The target is a cytoplasmic protein from Bacillus. Its site combines helices, loops and a little strand, displays aromatic and acidic side chains, and includes the C-terminal end of the sequence shown.

Target sequence: MNLVNFEVLKNYESPSVYFCEHTMKHSCLIAIPSWNWSFLIDYTIDFKDEKPMLMKALEKYVSYDLVENVADAFYDYVFSKFN

Starting antibody Fv: VH: QVQLVQSGAEVKKPGASVKVSCKASGYTFTDYIIHWVRQAPGQGLEWMGWILIKFGRANYAQKVQGRVTMTADTSTSTAYMDLRSLRSDDTAVYYCARLKDEEGEHVWGQGTTVTVSS VL: DIVMTQTPLSLSVTPGQPASISCKSSQSLLNYQGISVLYWYLQKPGQPPQLLIYEASNRLSGVPDRFSGSGSGTDFTLKISRVEAEDVGIYYCMQMRPYSVTFGQGTKVEIK

Co-folded model of the target and the binder:
């Protein structure tokens, strides 16, 4: 489980964001405990289909003009380890 | 040492398909993304997409979306790029690459020339 | 898509003279760690591209110290302090975001 702070969330109290790889289930859990929020990235789902789901899950917590930027930052973190 | 060894040159007619192979050695094949990049004669490098080997999950460049399939066989440590409905402007050298960021460990295959002529 | 623009597209350099290549991206290349995911390659005729600089400014082991990369975010520069005959080829910048990779158009460097 990795703790990450994201610059894109600085105006939202810079919450701690946790990433937990679940290799056996081909997934990565994203958790923001201060928001009581989590999202499960599923590596078997097409990125183009999953990103809108992640954005939908985030829209209650961040402004609509930042939702895509936050989703992109989370994907940057999750996929960078495979490079 | 890390190596990517590609299949040999191909000559195809418009409308056909080509499947290029890329055999990996010297590292844990399933831990990394394999990228595919092409270069038309006298032109620059053009990224085609990548495959996340562990999960068989591909991401394609928009220009080739719908005509390309990237797959892998983990039992032989081999990645594949299948390009369909070939056109003359698909004539290029096709490369596979592992672009590991840590320490700049970028490894490229030797390239596979694909010629599409009528 | 992130557009990578290189200038100039061609350089003719007297041996021993400096060369400078600019690469500009249409969007910031800073990742979640504040690292610019920008790379410089040299491609010699008939060869695959070979990496020179990774993450904007880190020289790959074995690359001569006459090569240096600088810049952050959107504006990047590759400098060769003294061009040698072996430096001839086409130089590319590349950005590597997880779901999009793009190259600059290339800069051909020749000896005058």

Numbering is sequential along each chain. Both the structures and the effects on binding are a model's predictions, not measurements.

At the start, heavy-chain CDR-H1 and CDR-H3 gather around target F82 and N83, while CDR-H2 covers target H26, F79 and the loop around Y43. Light-chain CDR-L1 and CDR-L3 meet the target helix bearing D76.

Round 1 changes light-chain L to A at position 60, in CDR-L2, and is predicted to be tolerated. Neither residue makes a lasting target contact, which probably explains the indifference. The starting design remains the running best.

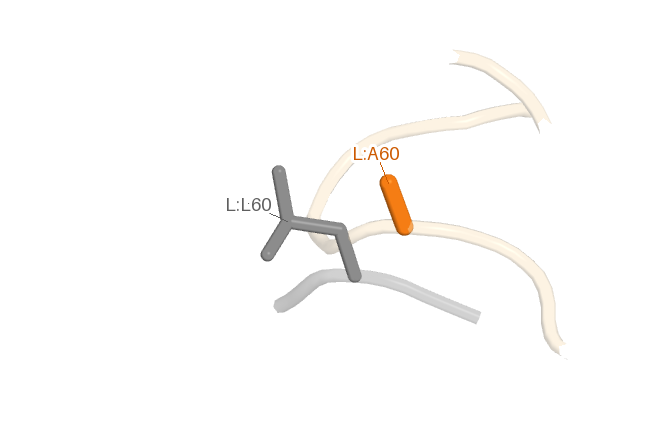
Light-chain L to A at position 60, with the old side chain gray and the new one orange; target residues, blue in close-ups, are too distant to appear. These views use one predicted model apiece and draw its polar contacts as dashes; the discussion ignores those that don't recur across predictions.

In round 2, heavy-chain L to S at position 99, in CDR-H3, is strongly disfavored by the calculation and is discarded. Leucine only grazes target N83, yet with serine the model cannot place the antibody reliably. So slight a contact hardly explains this; leucine may instead support the loop's shape.

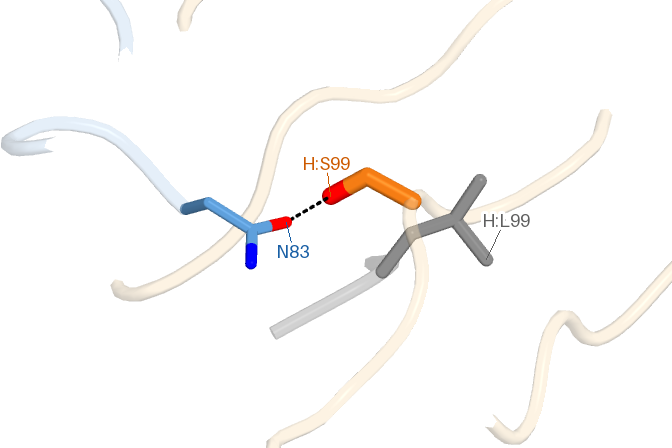
Heavy-chain L to S at position 99, with target N83.

Round 3, heavy-chain Y to I at position 32 in CDR-H1, decreases predicted affinity and is dropped. Tyrosine rests against target N83, whereas isoleucine only brushes target F82. Heavy-chain H35 also loses its hydrogen bond to target N83, and heavy-chain L52 leaves target F79. The broad ring may help seat the target's tail.

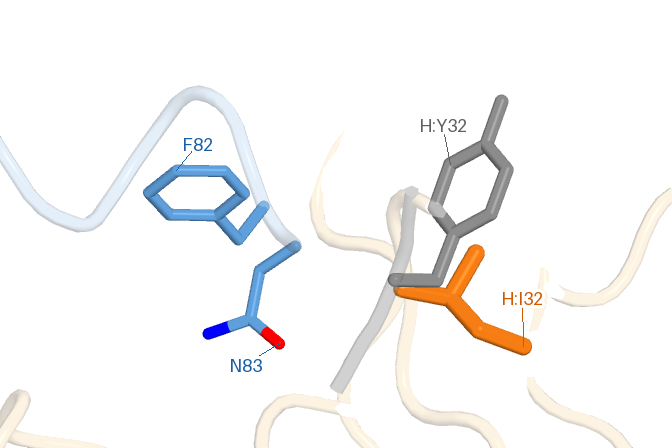
Heavy-chain Y to I at position 32, with target F82 and N83.

Round 4 changes light-chain Y to S at position 99, in CDR-L3, and is predicted to be advantageous. Tyrosine lies against target F47 and Y75 and hydrogen-bonds to target D72; serine keeps only the F47 contact, and heavy-chain L52 parts from target F79. These losses do not explain the gain, though a smaller residue may relieve crowding. This design becomes the running best.

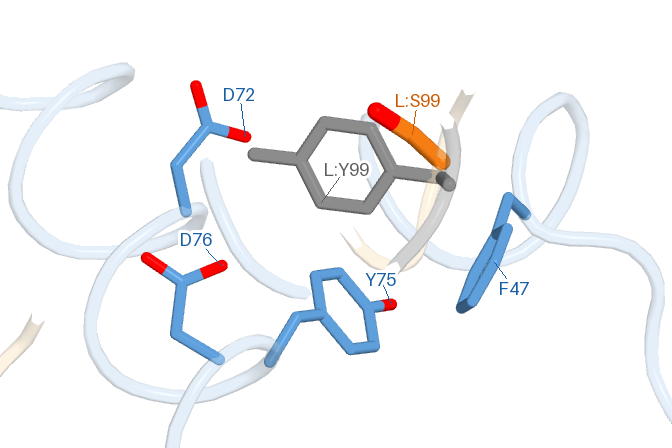
Light-chain Y to S at position 99, with target F47, D72, Y75 and D76.

With heavy-chain N to K at position 59, in CDR-H2, the round 5 design is far less likely to bind, by the model. Asparagine sits against target F47, while lysine yields no dependable arrangement of the complex. A long, charged chain may fit poorly beside that ring, and asparagine stays.

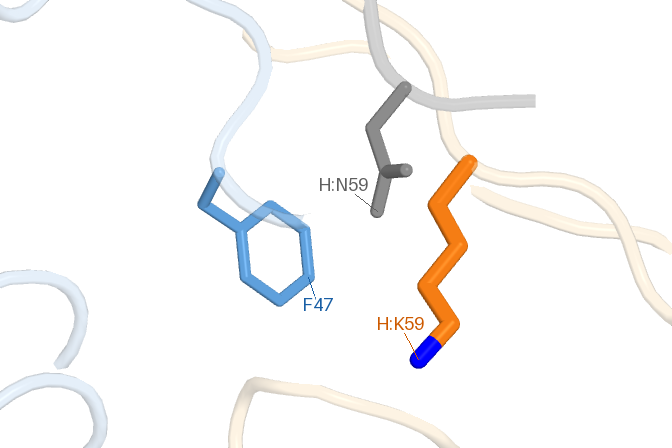
Heavy-chain N to K at position 59, with target F47.

Round 6, light-chain S to R at position 99, is predicted to be severely damaging. Arginine abandons target F47 to touch F79 and hydrogen-bond to N83. Despite new heavy-chain contacts with target F82 and K48, target N83 loses both heavy-chain H35 and light-chain M96. The long side chain appears to disturb the hold on the tail, so serine is retained.

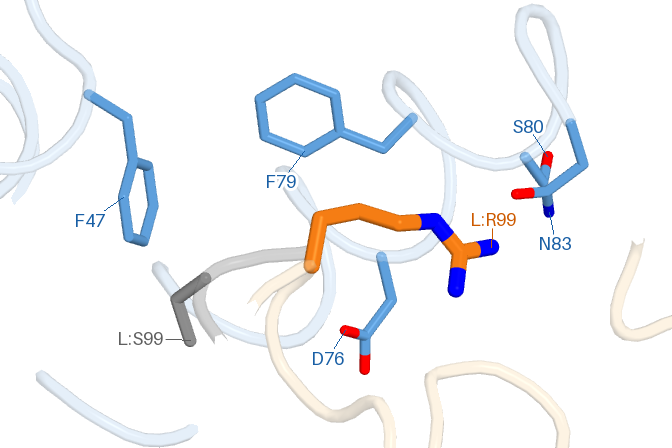
Light-chain S to R at position 99, with target F47, D76, F79, S80 and N83.

In round 7, heavy-chain F to M at position 55, in CDR-H2, is disfavored by the calculation and set aside. Both the ring and the more flexible methionine lie against target H26 and Y43, so the contacts leave the decline unexplained.

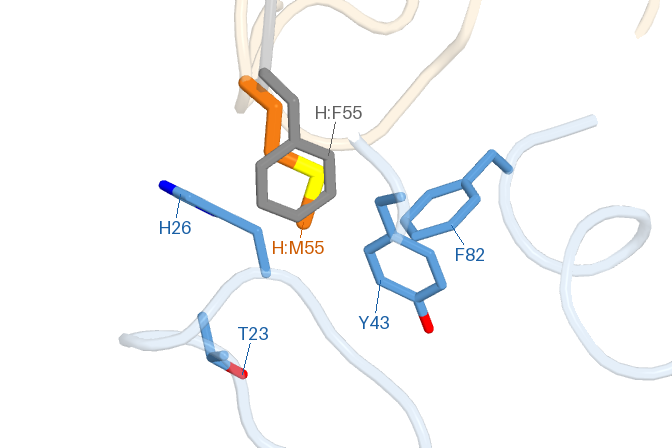
Heavy-chain F to M at position 55, with target T23, H26, Y43 and F82.

Round 8 changes light-chain Y to F at position 32, in CDR-L1, leaving predicted affinity about level. The ring still meets target V4, F6 and Y77 but no longer D76, suggesting that the hydroxyl contributes little. The running best keeps tyrosine.

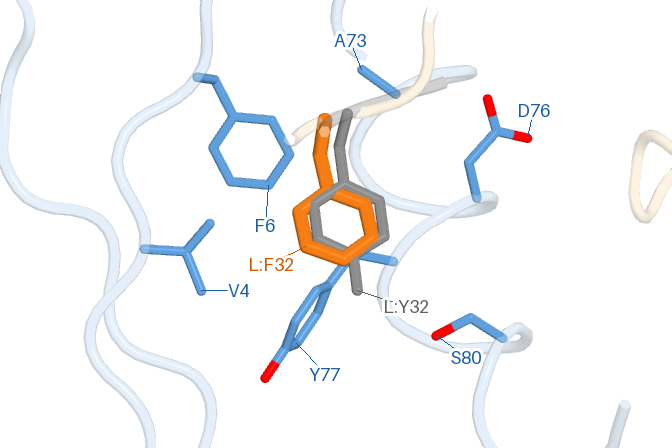
Light-chain Y to F at position 32, with target residues including V4, F6, D76 and Y77.

Heavy-chain D to L at position 101, the CDR-H3 edit of round 9, is predicted to be tolerated. Aspartate skims target N83, while leucine settles against target S80 and N83. The added contact brings no evident benefit, perhaps because both partners are polar, and the edit is not kept.

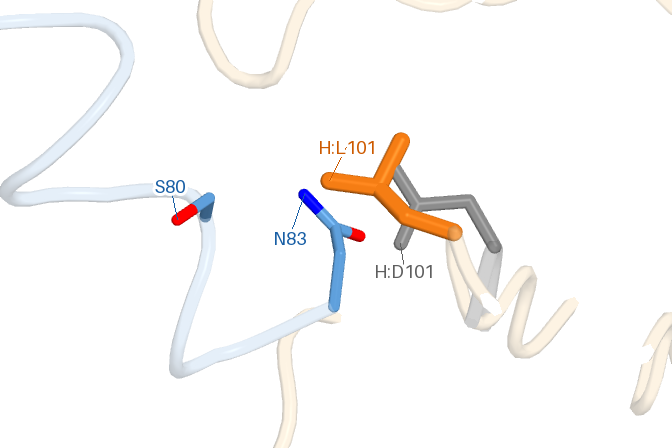
Heavy-chain D to L at position 101, with target S80 and N83.

In round 10, light-chain M to N at position 96, in CDR-L3, is favored by the calculation and joins the running best. Methionine touches target N83; asparagine has no persistent target partner, and the antibody shifts. Heavy-chain L52 regains target F79, heavy-chain F55 reaches target T44, and heavy-chain R57 hydrogen-bonds to the target D42 backbone. Meanwhile, light-chain Y32 releases target F6 and D76, and light-chain P98 releases target F47. The benefit plausibly comes from this reseating toward CDR-H2.

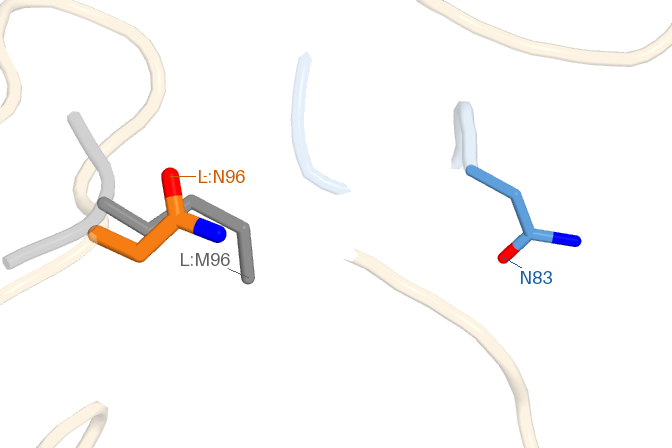
Light-chain M to N at position 96, with target N83.

Round 11 changes heavy-chain L to W at position 52, in CDR-H2, and predicted affinity decreases sharply. Leucine contacts target F79 and F82; tryptophan keeps F82 but trades F79 for Y43 and F47. Nearby, heavy-chain R57 moves from target D42 and Y43 to T44, which heavy-chain F55 loses. The bulky indole probably crowds this aromatic patch, and leucine remains.

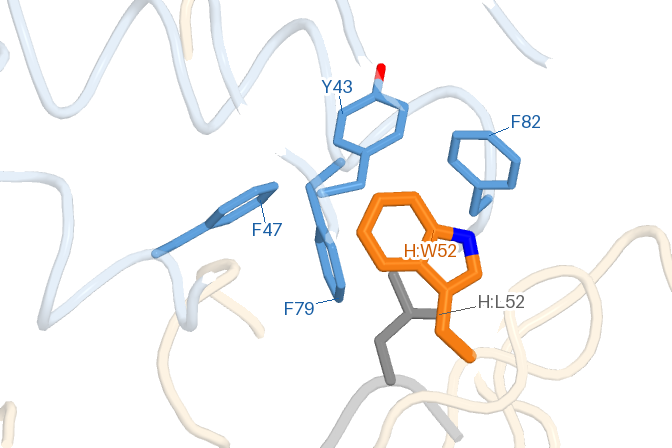
Heavy-chain L to W at position 52, with target Y43, F47, F79 and F82.

Round 12, heavy-chain A to M at position 58 in CDR-H2, is predicted to be damaging and is not adopted. Both residues hydrogen-bond through their backbone to target D46 and F47. Methionine adds packing against D46, but heavy-chain F55 loses target T44, light-chain P98 loses target S80, and light-chain S99 loses a backbone hydrogen bond to target D76. Extra bulk here may unsettle the wider interface.

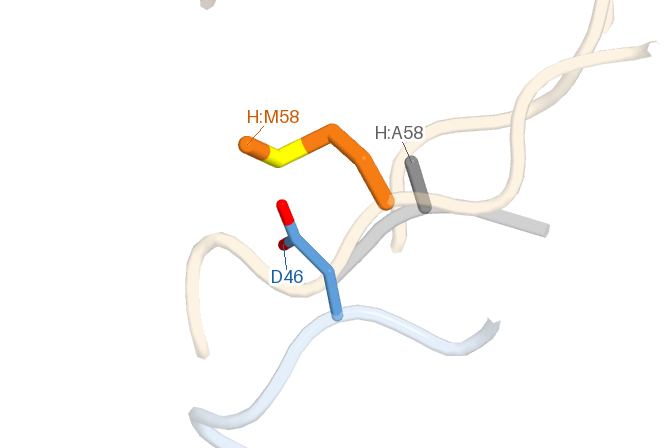
Heavy-chain A to M at position 58, with target D46.

In round 13, heavy-chain D to T at position 31, in CDR-H1, is neutral in the calculation. Either residue makes only glancing contact with target N83, and light-chain Y32 recovers target F6. The charge seems dispensable, but the running best is unchanged.

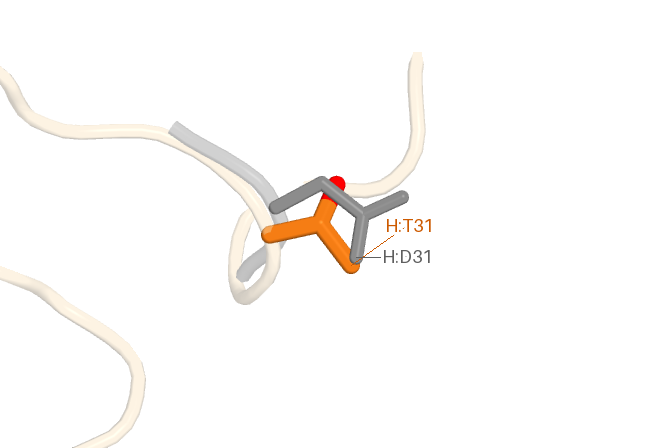
Heavy-chain D to T at position 31, with no target residue near enough to draw.

Round 14, heavy-chain D to I at position 31, gives a design much less likely to bind, by the model. The faint contact moves from target N83 to K81 and F82, and heavy-chain F55 loses target T44. These changes seem too small to explain the drop, but threonine's tolerance suggests a preference for small polar residues. Aspartate stays.

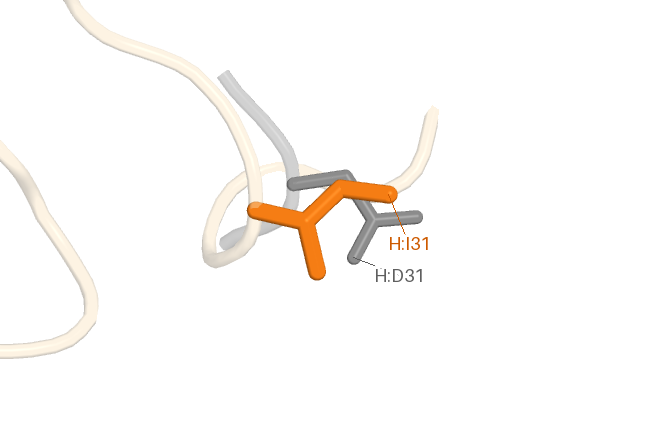
Heavy-chain D to I at position 31, with the old binder overlaid on the new pose and no target residue near enough to draw.

Round 15 changes heavy-chain R to M at position 57, in CDR-H2, and predicted affinity increases. Arginine forms a salt bridge with target E50, hydrogen-bonds to the target backbone at D42 and I45, and lies along Y43, I45, F47 and F79. Methionine gives up the polar bonds and nestles among target Y43, D46, F47, E50 and F79. Among other rearrangements, heavy-chain L52 gains target Y43 and heavy-chain D101 closes on target N83. An uncharged, flexible chain may be easier to bury among these rings. The edit is carried into the running best.

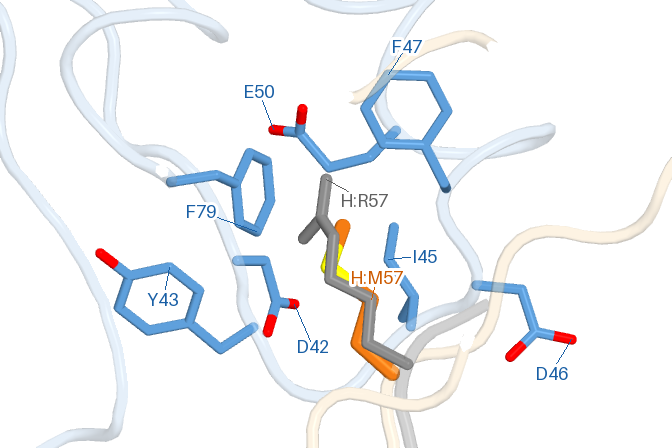
Heavy-chain R to M at position 57, with target D42, Y43, I45, D46, F47, E50 and F79.

In round 16, heavy-chain F to S at position 55 is predicted to be tolerated, though it is not retained. Serine preserves contact with target H26 and Y43 and adds a hydrogen bond to the Y43 backbone. Heavy-chain K54 gains a salt bridge with target E21 and contact with F82, while heavy-chain L52 loses target F79. The new polar bonds, absent with methionine at position 55, may compensate for the missing ring.

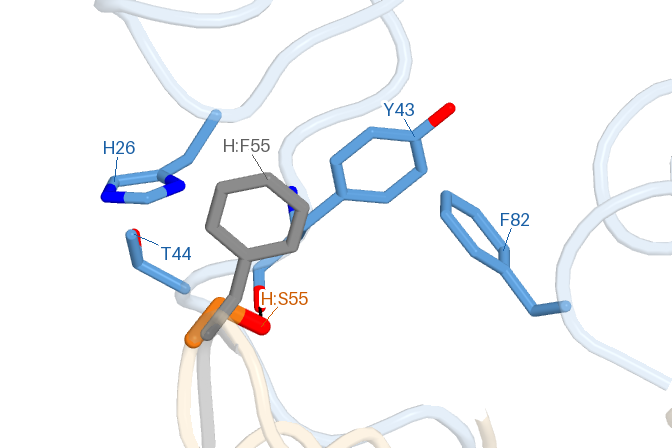
Heavy-chain F to S at position 55, with target H26, Y43, T44 and F82.

Round 17, light-chain N to Y at position 96, is strongly disfavored by the calculation and is discarded. Asparagine now just reaches target N83. Tyrosine hydrogen-bonds to it, but the bond from heavy-chain H35 disappears, suggesting that the large ring displaces a more useful partner.

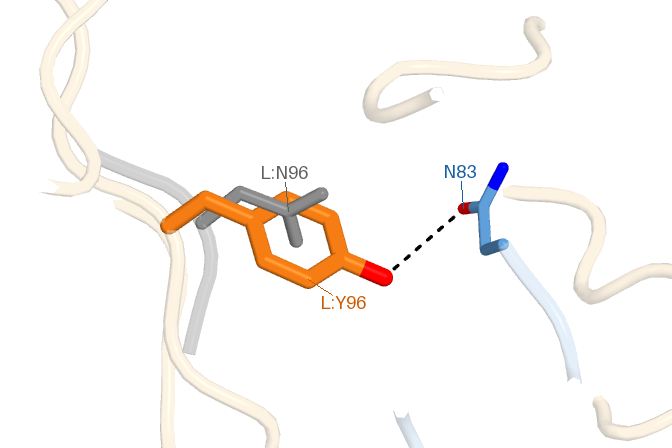
Light-chain N to Y at position 96, with target N83.

The overall best is the round 15 design, which combines light-chain Y to S at position 99, light-chain M to N at position 96 and heavy-chain R to M at position 57. Its interface is confidently modelled, and it is predicted to be far more likely to bind than the start.

Final sequence: VH: QVQLVQSGAEVKKPGASVKVSCKASGYTFTDYIIHWVRQAPGQGLEWMGWILIKFGMANYAQKVQGRVTMTADTSTSTAYMDLRSLRSDDTAVYYCARLKDEEGEHVWGQGTTVTVSS VL: DIVMTQTPLSLSVTPGQPASISCKSSQSLLNYQGISVLYWYLQKPGQPPQLLIYEASNRLSGVPDRFSGSGSGTDFTLKISRVEAEDVGIYYCMQNRPSSVTFGQGTKVEIK

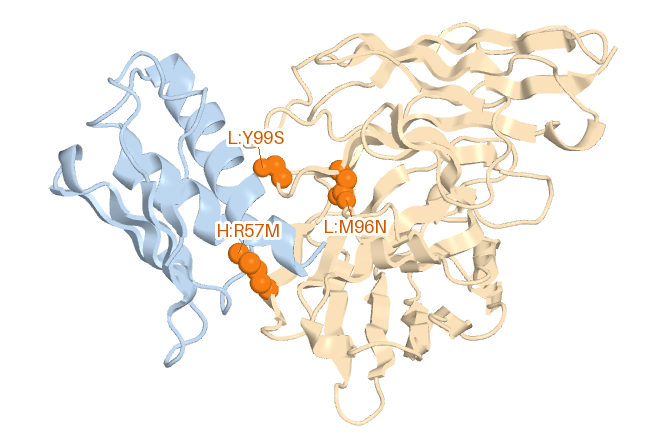
The final complex, with the target pale blue, the binder pale orange and side chains that differ from the start as orange spheres.

The predictions favor a largely hydrophobic CDR-H2 over target Y43, F47, F79 and F82, supplied by heavy-chain W50, L52 and M57. Heavy-chain position 58 does better small, bonding through its backbone, and heavy-chain 55 accepts phenylalanine or a hydrogen-bonding serine. Heavy-chain I33 and H35 hold target F82 and N83; every edit seen to break the H35 hydrogen bond is disfavored. Along the target helix, light-chain 32 supplies an aromatic ring, light-chain R97 pairs with target D76, and light-chain P98 lies against target Y75 and F79. Compact polar residues are preferred at light-chain 96 and 99, where serine 99 ends up hydrogen-bonded to target K51 and D72.

The calculations argue against added bulk at heavy-chain 52 and 58, large residues at light-chain 96 and 99, and, in the heavy chain, isoleucine at 31 or 32, methionine at 55, lysine at 59 and serine at 99. On this target, they appear to favor side chains that fit without displacing their neighbours over ones that simply add a contact.